A binder for this TlpA family protein disulfide reductase, from a Nitrospiraceae bacterium, faces a chemically mixed surface. The site is built largely from loops, where aromatic and aliphatic side chains lie among charged groups and backbone amides, so covering the nonpolar parts risks stripping water from the polar ones. All structures and binding outcomes here come from computation, and none has been measured.

The target sequence is: MKKSNSYKLLIASAFVCIFFAAATESHAQNYIPWPVDKVVGESAPDFTLKDMSGKDVTLSSFKGKPVLLNFWATWCPYCRQERSHLKTLYEEYKGKDLVIISVSIDRSTRTIKNFMEQNPAPYIVLTDTEGAAAVPYNVMSLPTTYLIDRNGKISRKFMGMVKWSEKNAKDVVDNLVKQQ

The starting design, a helical minibinder of 94 residues, is: MSEKEAFKKFLRDLLSDEESDDEEILELFKKSSKLSVEEQLKLFKEVVEEIAGTTDIFDFDKVYKKLKELKDKSVFEKMEFWTWLGMYFRKARK

Here is the predicted structure of the unmutated complex.
């Protein structure tokens, strides 16, 4: 008959230990949480950034169209090699709804302006000196490219250089353009 | 300028709200390229403390892990991470 009371005391003791462990949560009151990678199928974080003429461009304004969102910097060698592929992709996909957006993370707008004068691009080029896009997209390496479908959802993520003018990359872009 | 002095100046320029010359920042980082990951992390904590008044605002274990992953990568690949970390720091403090 006393075995049931022993079990009750053990259960109560376990609950007390669990509650004490749970009560020790406070420690990093001003803690800046480490960002979580964006996964395929999530909504693409919205942003508004300035183009090379200082005009505001908002990502969500392109809903209904597939977007190739490319992050780069002028000092990034693989990014510079990728630019010729992006230019060729742009020319080949004219009239197919594809929007190509290139976001520079250069610290200075003067740097990107000077680079673009010598290296013009036919696609949209935006500046992100303050991380309004690069931070929520968790862009810790360059180049990084997100493919965003017509519903504003992330379809693919590529880390590192992609030869966008080559068949296997164009097959991926074709699939994006065909969707809905 | 010593490698430690160059790296601290790099960090101050990177974490500051003031616009900095991208070429100058990269050259400072290159001058500090022989510093170990442990020395870089120590100096980063010092500059964060200097600017923010505390080190309790970052997950420095994740910063350390990332720096270790990058230790054998190019100067540009390392600069990519530091540039993002600088933007993250400045954005989080606004």
């Amino acid at each position: 008959m006393k075995k049931s009371n022993s079990y009750k005391l053990l259960i109560a003791s376990a609950f007390v230990c669990i509650f004490f462990a749970a009560a020790t949560e406070s420690h990093a009151q001003n803690y800046i949480p480490w960002p979580v990678d964006k996964v395929v199928g999530e909504s693409a974080p919205d942003f508004t950034l300035k183009d090379m003429s200082g005009k505001d461009v908002t990502l969500s304004s392109f809903k209904g169209k597939p977007v190739l969102l490319n992050f780069w910097a002028t000092w990034c060698p693989y990014c510079r090699q990728e630019r010729s592929h992006l230019k060729t992709l742009y020319e080949e996909y004219k009239g197919k709804d594809l929007v190509i957006i290139s976001v520079s993370i250069d610290r200075s707008t003067r740097t990107i302006k000077n680079f673009m004068e010598q290296n013009p691009a036919p696609y949209i080029v935006l500046t992100d000196t303050e991380g309004a896009a690069a931070v929520p997209y968790n862009v810790m390496s360059l180049p990084t490219t997100y493919l965003i479908d017509r519903n504003g959802k992330i379809s693919r993520k590529f880390m590192g250089m992609v030869k966008w003018s080559e068949k296997n990359a164009k097959d991926v872009v074709d699939n994006l353009v065909k969707q809905q | 300028m010593s490698e430690k002095e160059a790296f601290k100046k790099f960090l101050r320029d990177l974490l500051s709200d003031e616009e900095s010359d991208d070429e100058e920042i990269l050259e400072l980082f290159k001058k500090s390229s022989k510093l170990s990951v442990e020395e870089q992390l120590k100096l980063f904590k010092e500059v964060v403390e200097e600017i923010a008044g505390t080190t309790d605002i970052f997950d420095f274990d994740k910063v350390y892990k990332k720096l270790k992953e990058l230790k054998d990568k190019s100067v540009f690949e390392k600069m990519e991470f530091w540039t993002w970390l600088g933007m993250y720091f400045r954005k989080a403090r606004k």

Each round mutates the template, meaning the best design so far. Round 1 makes F76Y/K91R in binder helix 5, where Phe76 rests on target Trp75 and Pro77, and Lys91 on target Val135. Predicted affinity increases, and both mutations enter the template. Tyr76 keeps the same partners, while Arg91 extends to target Glu130 and Gly131. The broad guanidinium near an acidic residue may explain the gain, though neither mutation is tested alone.

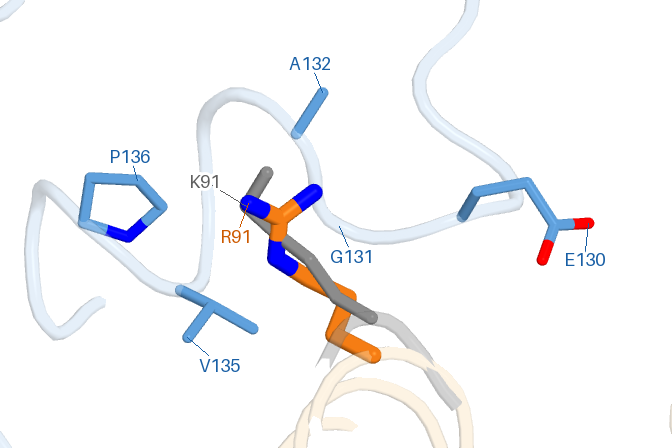
K91R near target Glu130, Gly131 and Val135, with the old side chain gray, the new one orange and target residues blue. These views use one predicted model apiece and draw its polar contacts as dashes; the text goes by what most predictions agree on, which may be fewer bonds.

Round 2 tries I25E/R90Q. Ile25, in binder helix 2, leans on target Arg107. Arg90, in helix 5, sits against that same positive residue while forming a salt bridge with target Glu130 and a hydrogen bond to the Thr129 backbone. Predicted affinity is about the same, and the template stays. Glu25 pairs with Arg107, but Gln90 has no stable partner, so a gain and a loss may cancel.

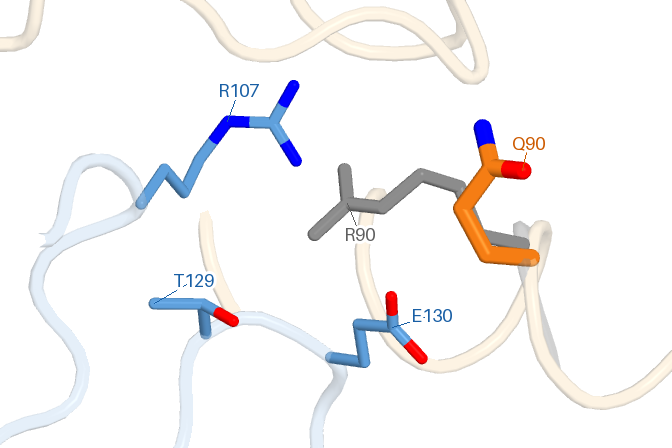
R90Q with target Arg107, Thr129 and Glu130.

Round 3 puts M87L/Y88E into helix 5. Met87 lies across target Ile105, Glu130, Gly131 and Ala134, while Tyr88 touches target Val135 and hydrogen-bonds to the Ile32 backbone. The predicted effect is neutral, and neither mutation is kept. Leu87 retains only Ile105, and Glu88 lies against Ile32 and Val135 without the hydrogen bond. The lost interactions may be modest, or offset by new ones elsewhere, such as binder Asp56 with target His27.

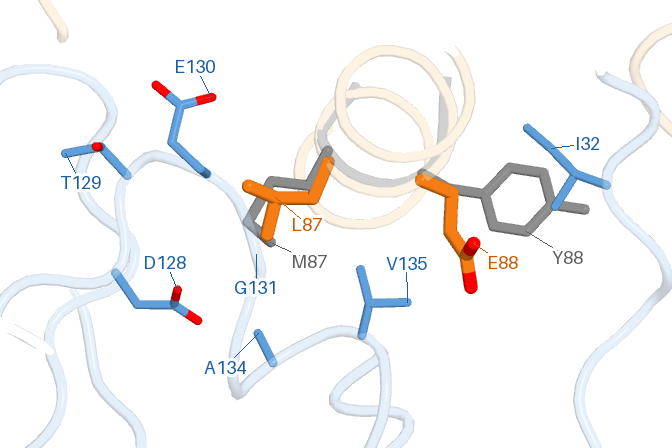
M87L/Y88E with target Ile32, Glu130, Ala134 and Val135.

In round 4, D22N/Y88W changes that tyrosine again, along with Asp22 in binder helix 2. The aspartate hydrogen-bonds to target Thr111 and the backbone of Arg107 and Ser108, close to the negative charge of target Asp106. The pair is disfavored by the calculation and dropped. Asn22 gains a hydrogen bond to Asp106 but loses those to Ser108 and Thr111, while Trp88 spreads over target Ile32 through Pro35 without the tyrosine's backbone bond. A carboxylate may suit this cluster of donors better than an amide, although the bulky indole could also be responsible.

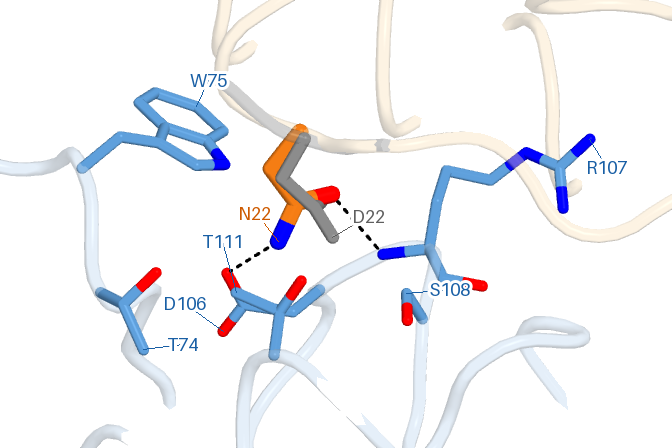
D22N among target Asp106, Arg107, Ser108 and Thr111.

Round 5 introduces D13E/L26F. Binder Asp13, in helix 1, only grazes target Arg107, and Leu26, in helix 2, just reaches target Trp75. Predicted affinity decreases, so the template is retained. Neither new side chain holds a lasting contact with the target, and the contacts do not explain the decline.

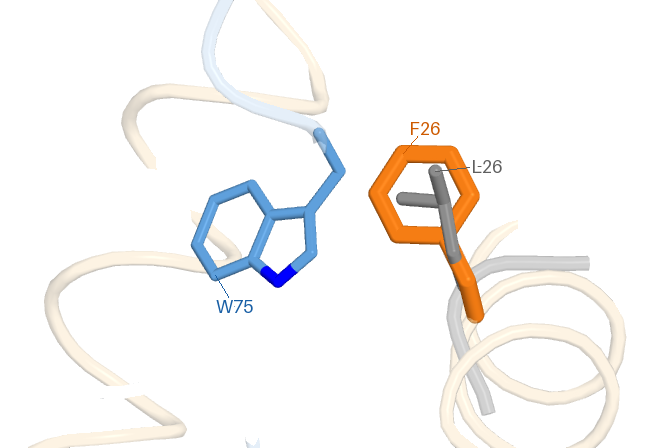
L26F and target Trp75.

Round 6 makes M79L/E80A in helix 5. Both original residues touch target Trp75, and Glu80 also meets target Ser141 and Leu142, hydrogen-bonding to the latter's backbone. The change is predicted to stabilize the complex, and this design becomes the template. Leu79 stays on Trp75, Ala80 fits against Ser141 and Leu142, and binder Ile57 now pairs backbone to backbone with target Ile32. Burying the glutamate may have cost more than its hydrogen bond repaid, but the leucine's share cannot be separated.

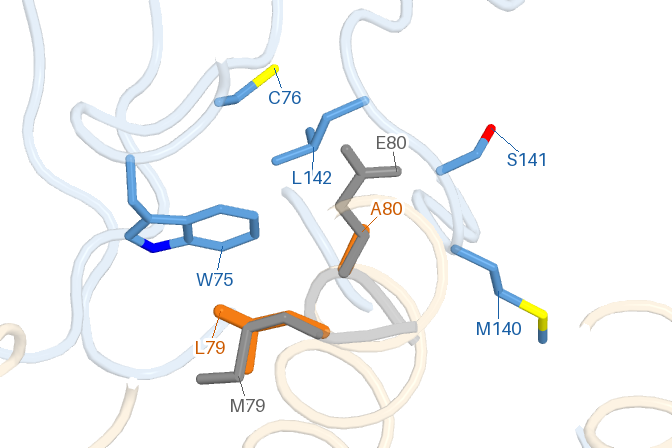
M79L/E80A with target Trp75, Ser141 and Leu142.

Round 7 tests D22P/R91A, replacing the hydrogen-bonded aspartate and the arginine that now covers target Glu130, Gly131, Ala132 and Val135. The predicted effect is negative, and the pair is discarded. Pro22 touches only target Thr111, and Ala91 scarcely reaches Glu130. Losing the aspartate's polar network is a plausible cause, consistent with round 4, though shortening residue 91 may contribute.

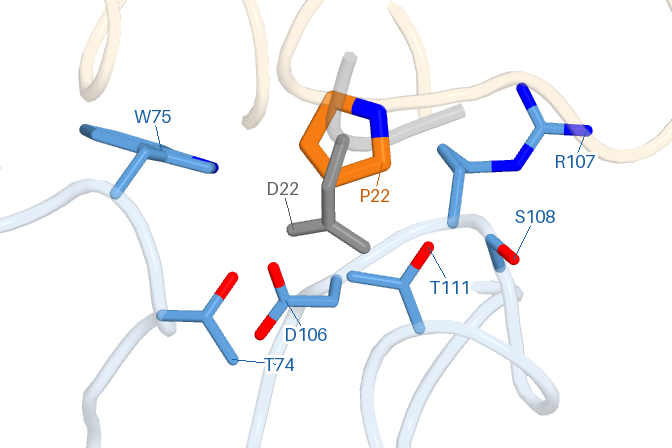
D22P among target Asp106, Arg107, Ser108 and Thr111.

Round 8 brings F58L/R93K. Phe58, in a binder loop, rests on target Ile32, which Arg93 of helix 5 only brushes. The calculation shows no real preference, leaving the template as it is. Leu58 grazes target Asn30 and Lys93 has no regular partner, suggesting that both positions are peripheral.

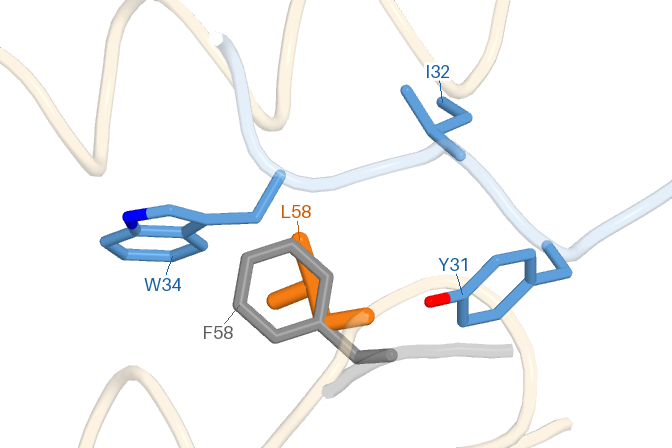
F58L with target Tyr31, Ile32 and Trp34.

Round 9 combines I57L/K94R. Binder loop residue Ile57 touches target Asn30 and Ile32, with its backbone bond to the latter, and the terminal Lys94 forms a salt bridge with target Glu130. Predicted affinity holds level, and the template stands. Leu57 and Arg94 reproduce those interactions, as one might expect when chemical character is conserved.

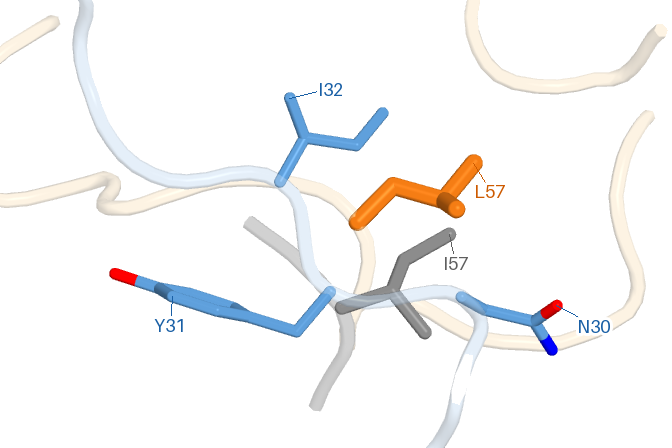
I57L with target Asn30, Tyr31 and Ile32.

In round 10, I57L/M87A repeats the loop mutation and shortens the methionine that spans target Ile105, Glu130, Gly131 and Ala134. Little changes in predicted affinity, and neither is adopted. Leu57 keeps the backbone bond, while Ala87 makes only glancing contacts. Together with round 3, this suggests that Met87 contributes less than its reach implies.

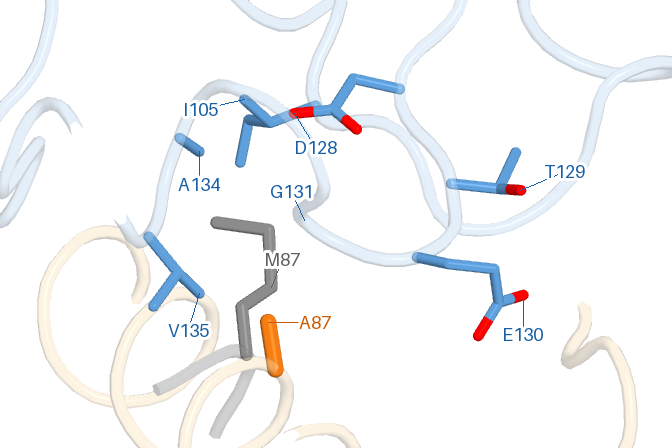
M87A with target Ile105, Glu130, Gly131 and Ala134.

Round 11 applies L26V/R91Q to the leucine at the edge of target Trp75 and the arginine lying over target Glu130 to Ala132 and Val135. The pair is neither favored nor disfavored by the calculation and is set aside. Val26 settles against Trp75, and Gln91 keeps Val135 while hydrogen-bonding to the backbone of Glu130 and Gly131. A long polar side chain may therefore serve at 91 without a charge.

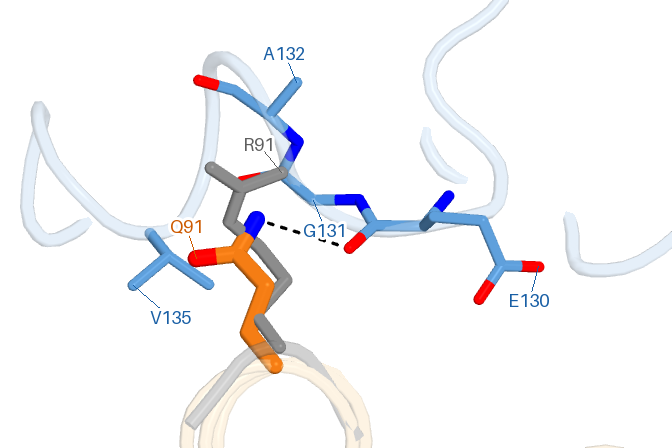
R91Q with target Glu130, Gly131, Ala132 and Val135.

Round 12 makes D59E/L85V. Binder loop residue Asp59 lightly touches target Tyr31, Ile32 and Trp34, and Leu85 in helix 5 sits against that tryptophan. The predicted effect is negligible, so the template carries on. Glu59 hydrogen-bonds to Tyr31 and lies on Trp34, whereas Val85 falls out of contact. The longer side chain may compensate for the shorter one.

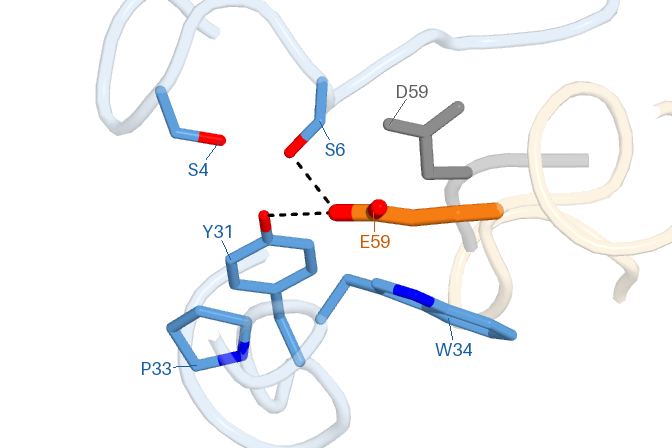
D59E with target Tyr31, Pro33 and Trp34.

Round 13 tries I57S/W84M. Binder Ile57 holds target Asn30 and Ile32. Trp84, in helix 5, lies among target Trp34, Pro35, Val135 and Asn138 through Met140, and hydrogen-bonds to the Ala134 backbone. Predicted affinity decreases sharply, and the pair is rejected. Ser57 disengages, and Met84 loses Trp34, Pro35, Asn138 and the hydrogen bond. Binder Phe81 also loses its backbone bond to target Met140. A flexible thioether probably cannot replace a broad indole bridging two target segments, although the serine may share the blame.

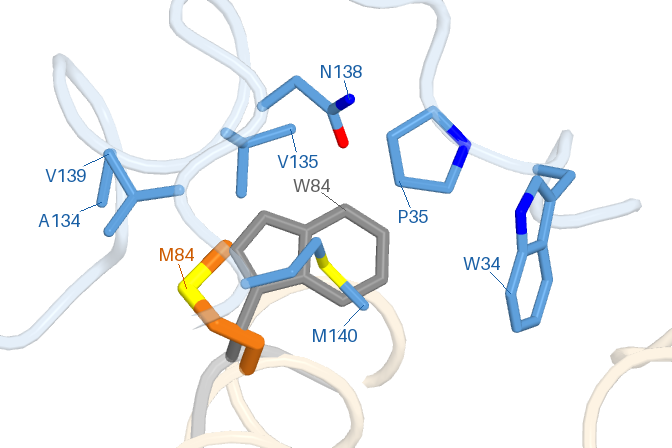
W84M among target Trp34, Pro35, Ala134, Val139 and Met140.

Round 14 introduces K62H/Y76H. Lys62, in binder helix 4, lies along target Trp34, and Tyr76 covers target Trp75 and Pro77. The complex is predicted to be about as stable as before, and the template is unchanged. Each histidine keeps its predecessor's partners, so position 76 seems to accept several kinds of ring.

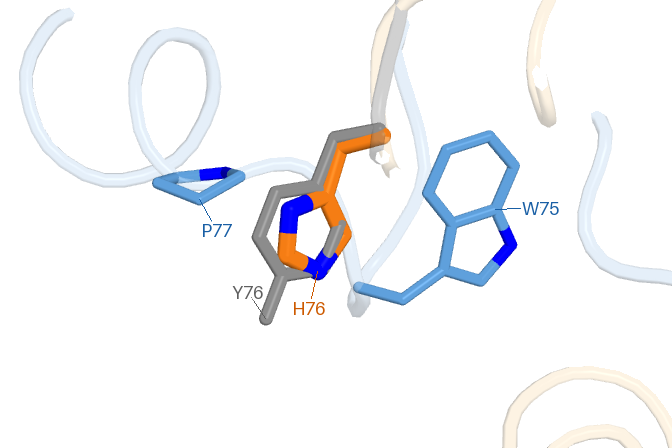
Y76H with target Trp75 and Pro77.

Round 15 tests D21L/K62E, altering the same lysine on target Trp34 and a binder loop aspartate that forms a salt bridge with target Arg110. Predicted affinity is essentially unmoved, and neither mutation is retained. Leu21 rests against Arg110 and Glu62 against Trp34, suggesting that neither original charge is essential. Binder Ile57 loses its contacts here without evident penalty, which points toward Trp84 as the larger factor in round 13.

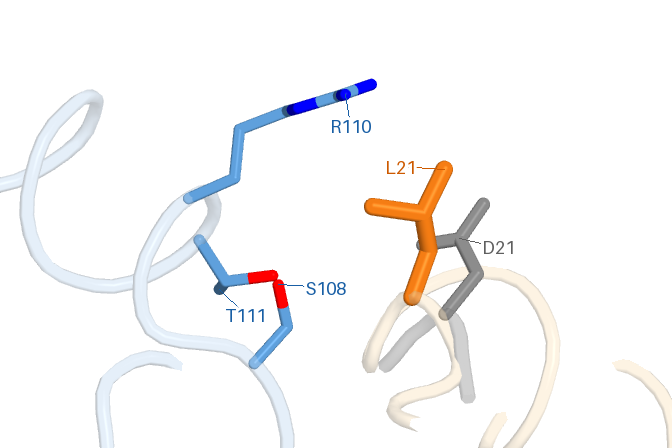
D21L with target Ser108, Arg110 and Thr111.

The best design is thus the template from round 6, carrying F76Y/M79L/E80A/K91R. It is strongly favored over the start by the calculation, and its interface is predicted with confidence.

Its sequence is: MSEKEAFKKFLRDLLSDEESDDEEILELFKKSSKLSVEEQLKLFKEVVEEIAGTTDIFDFDKVYKKLKELKDKSVYEKLAFWTWLGMYFRRARK

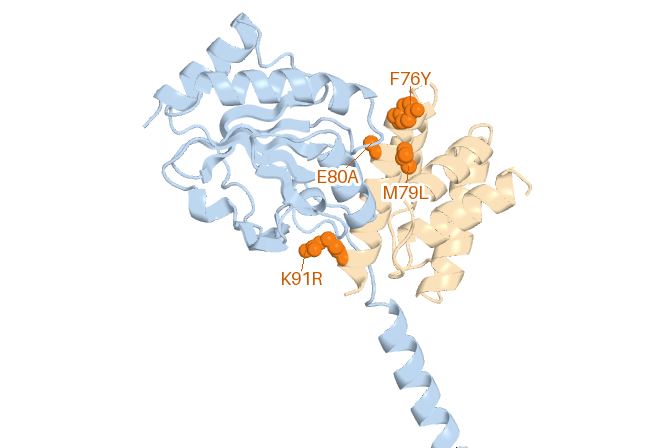
The whole final complex, with the target pale blue, the binder pale orange and the side chains changed by F76Y/M79L/E80A/K91R as orange spheres.

For this target, the predictions favor an interface carried by binder helix 5, with tryptophan at 84 reaching between target Trp34 and the stretch from Ala134 to Met140. Around it they favor a ring at binder position 76, leucine at 79 together with a small alanine at 80, and a long polar residue such as arginine at 91. In helix 2 they favor aspartate at 22, bonded to target Thr111 and the Arg107 and Ser108 backbone despite the acid nearby. These preferences are inferred from paired mutations. Binder positions 21, 58, 62 and 87 appear more permissive. The predictions argue against trading Trp84 for a slimmer side chain, disturbing the hydrogen bonds of Asp22, or assuming that a larger aromatic at 26 or 88 will improve the fit.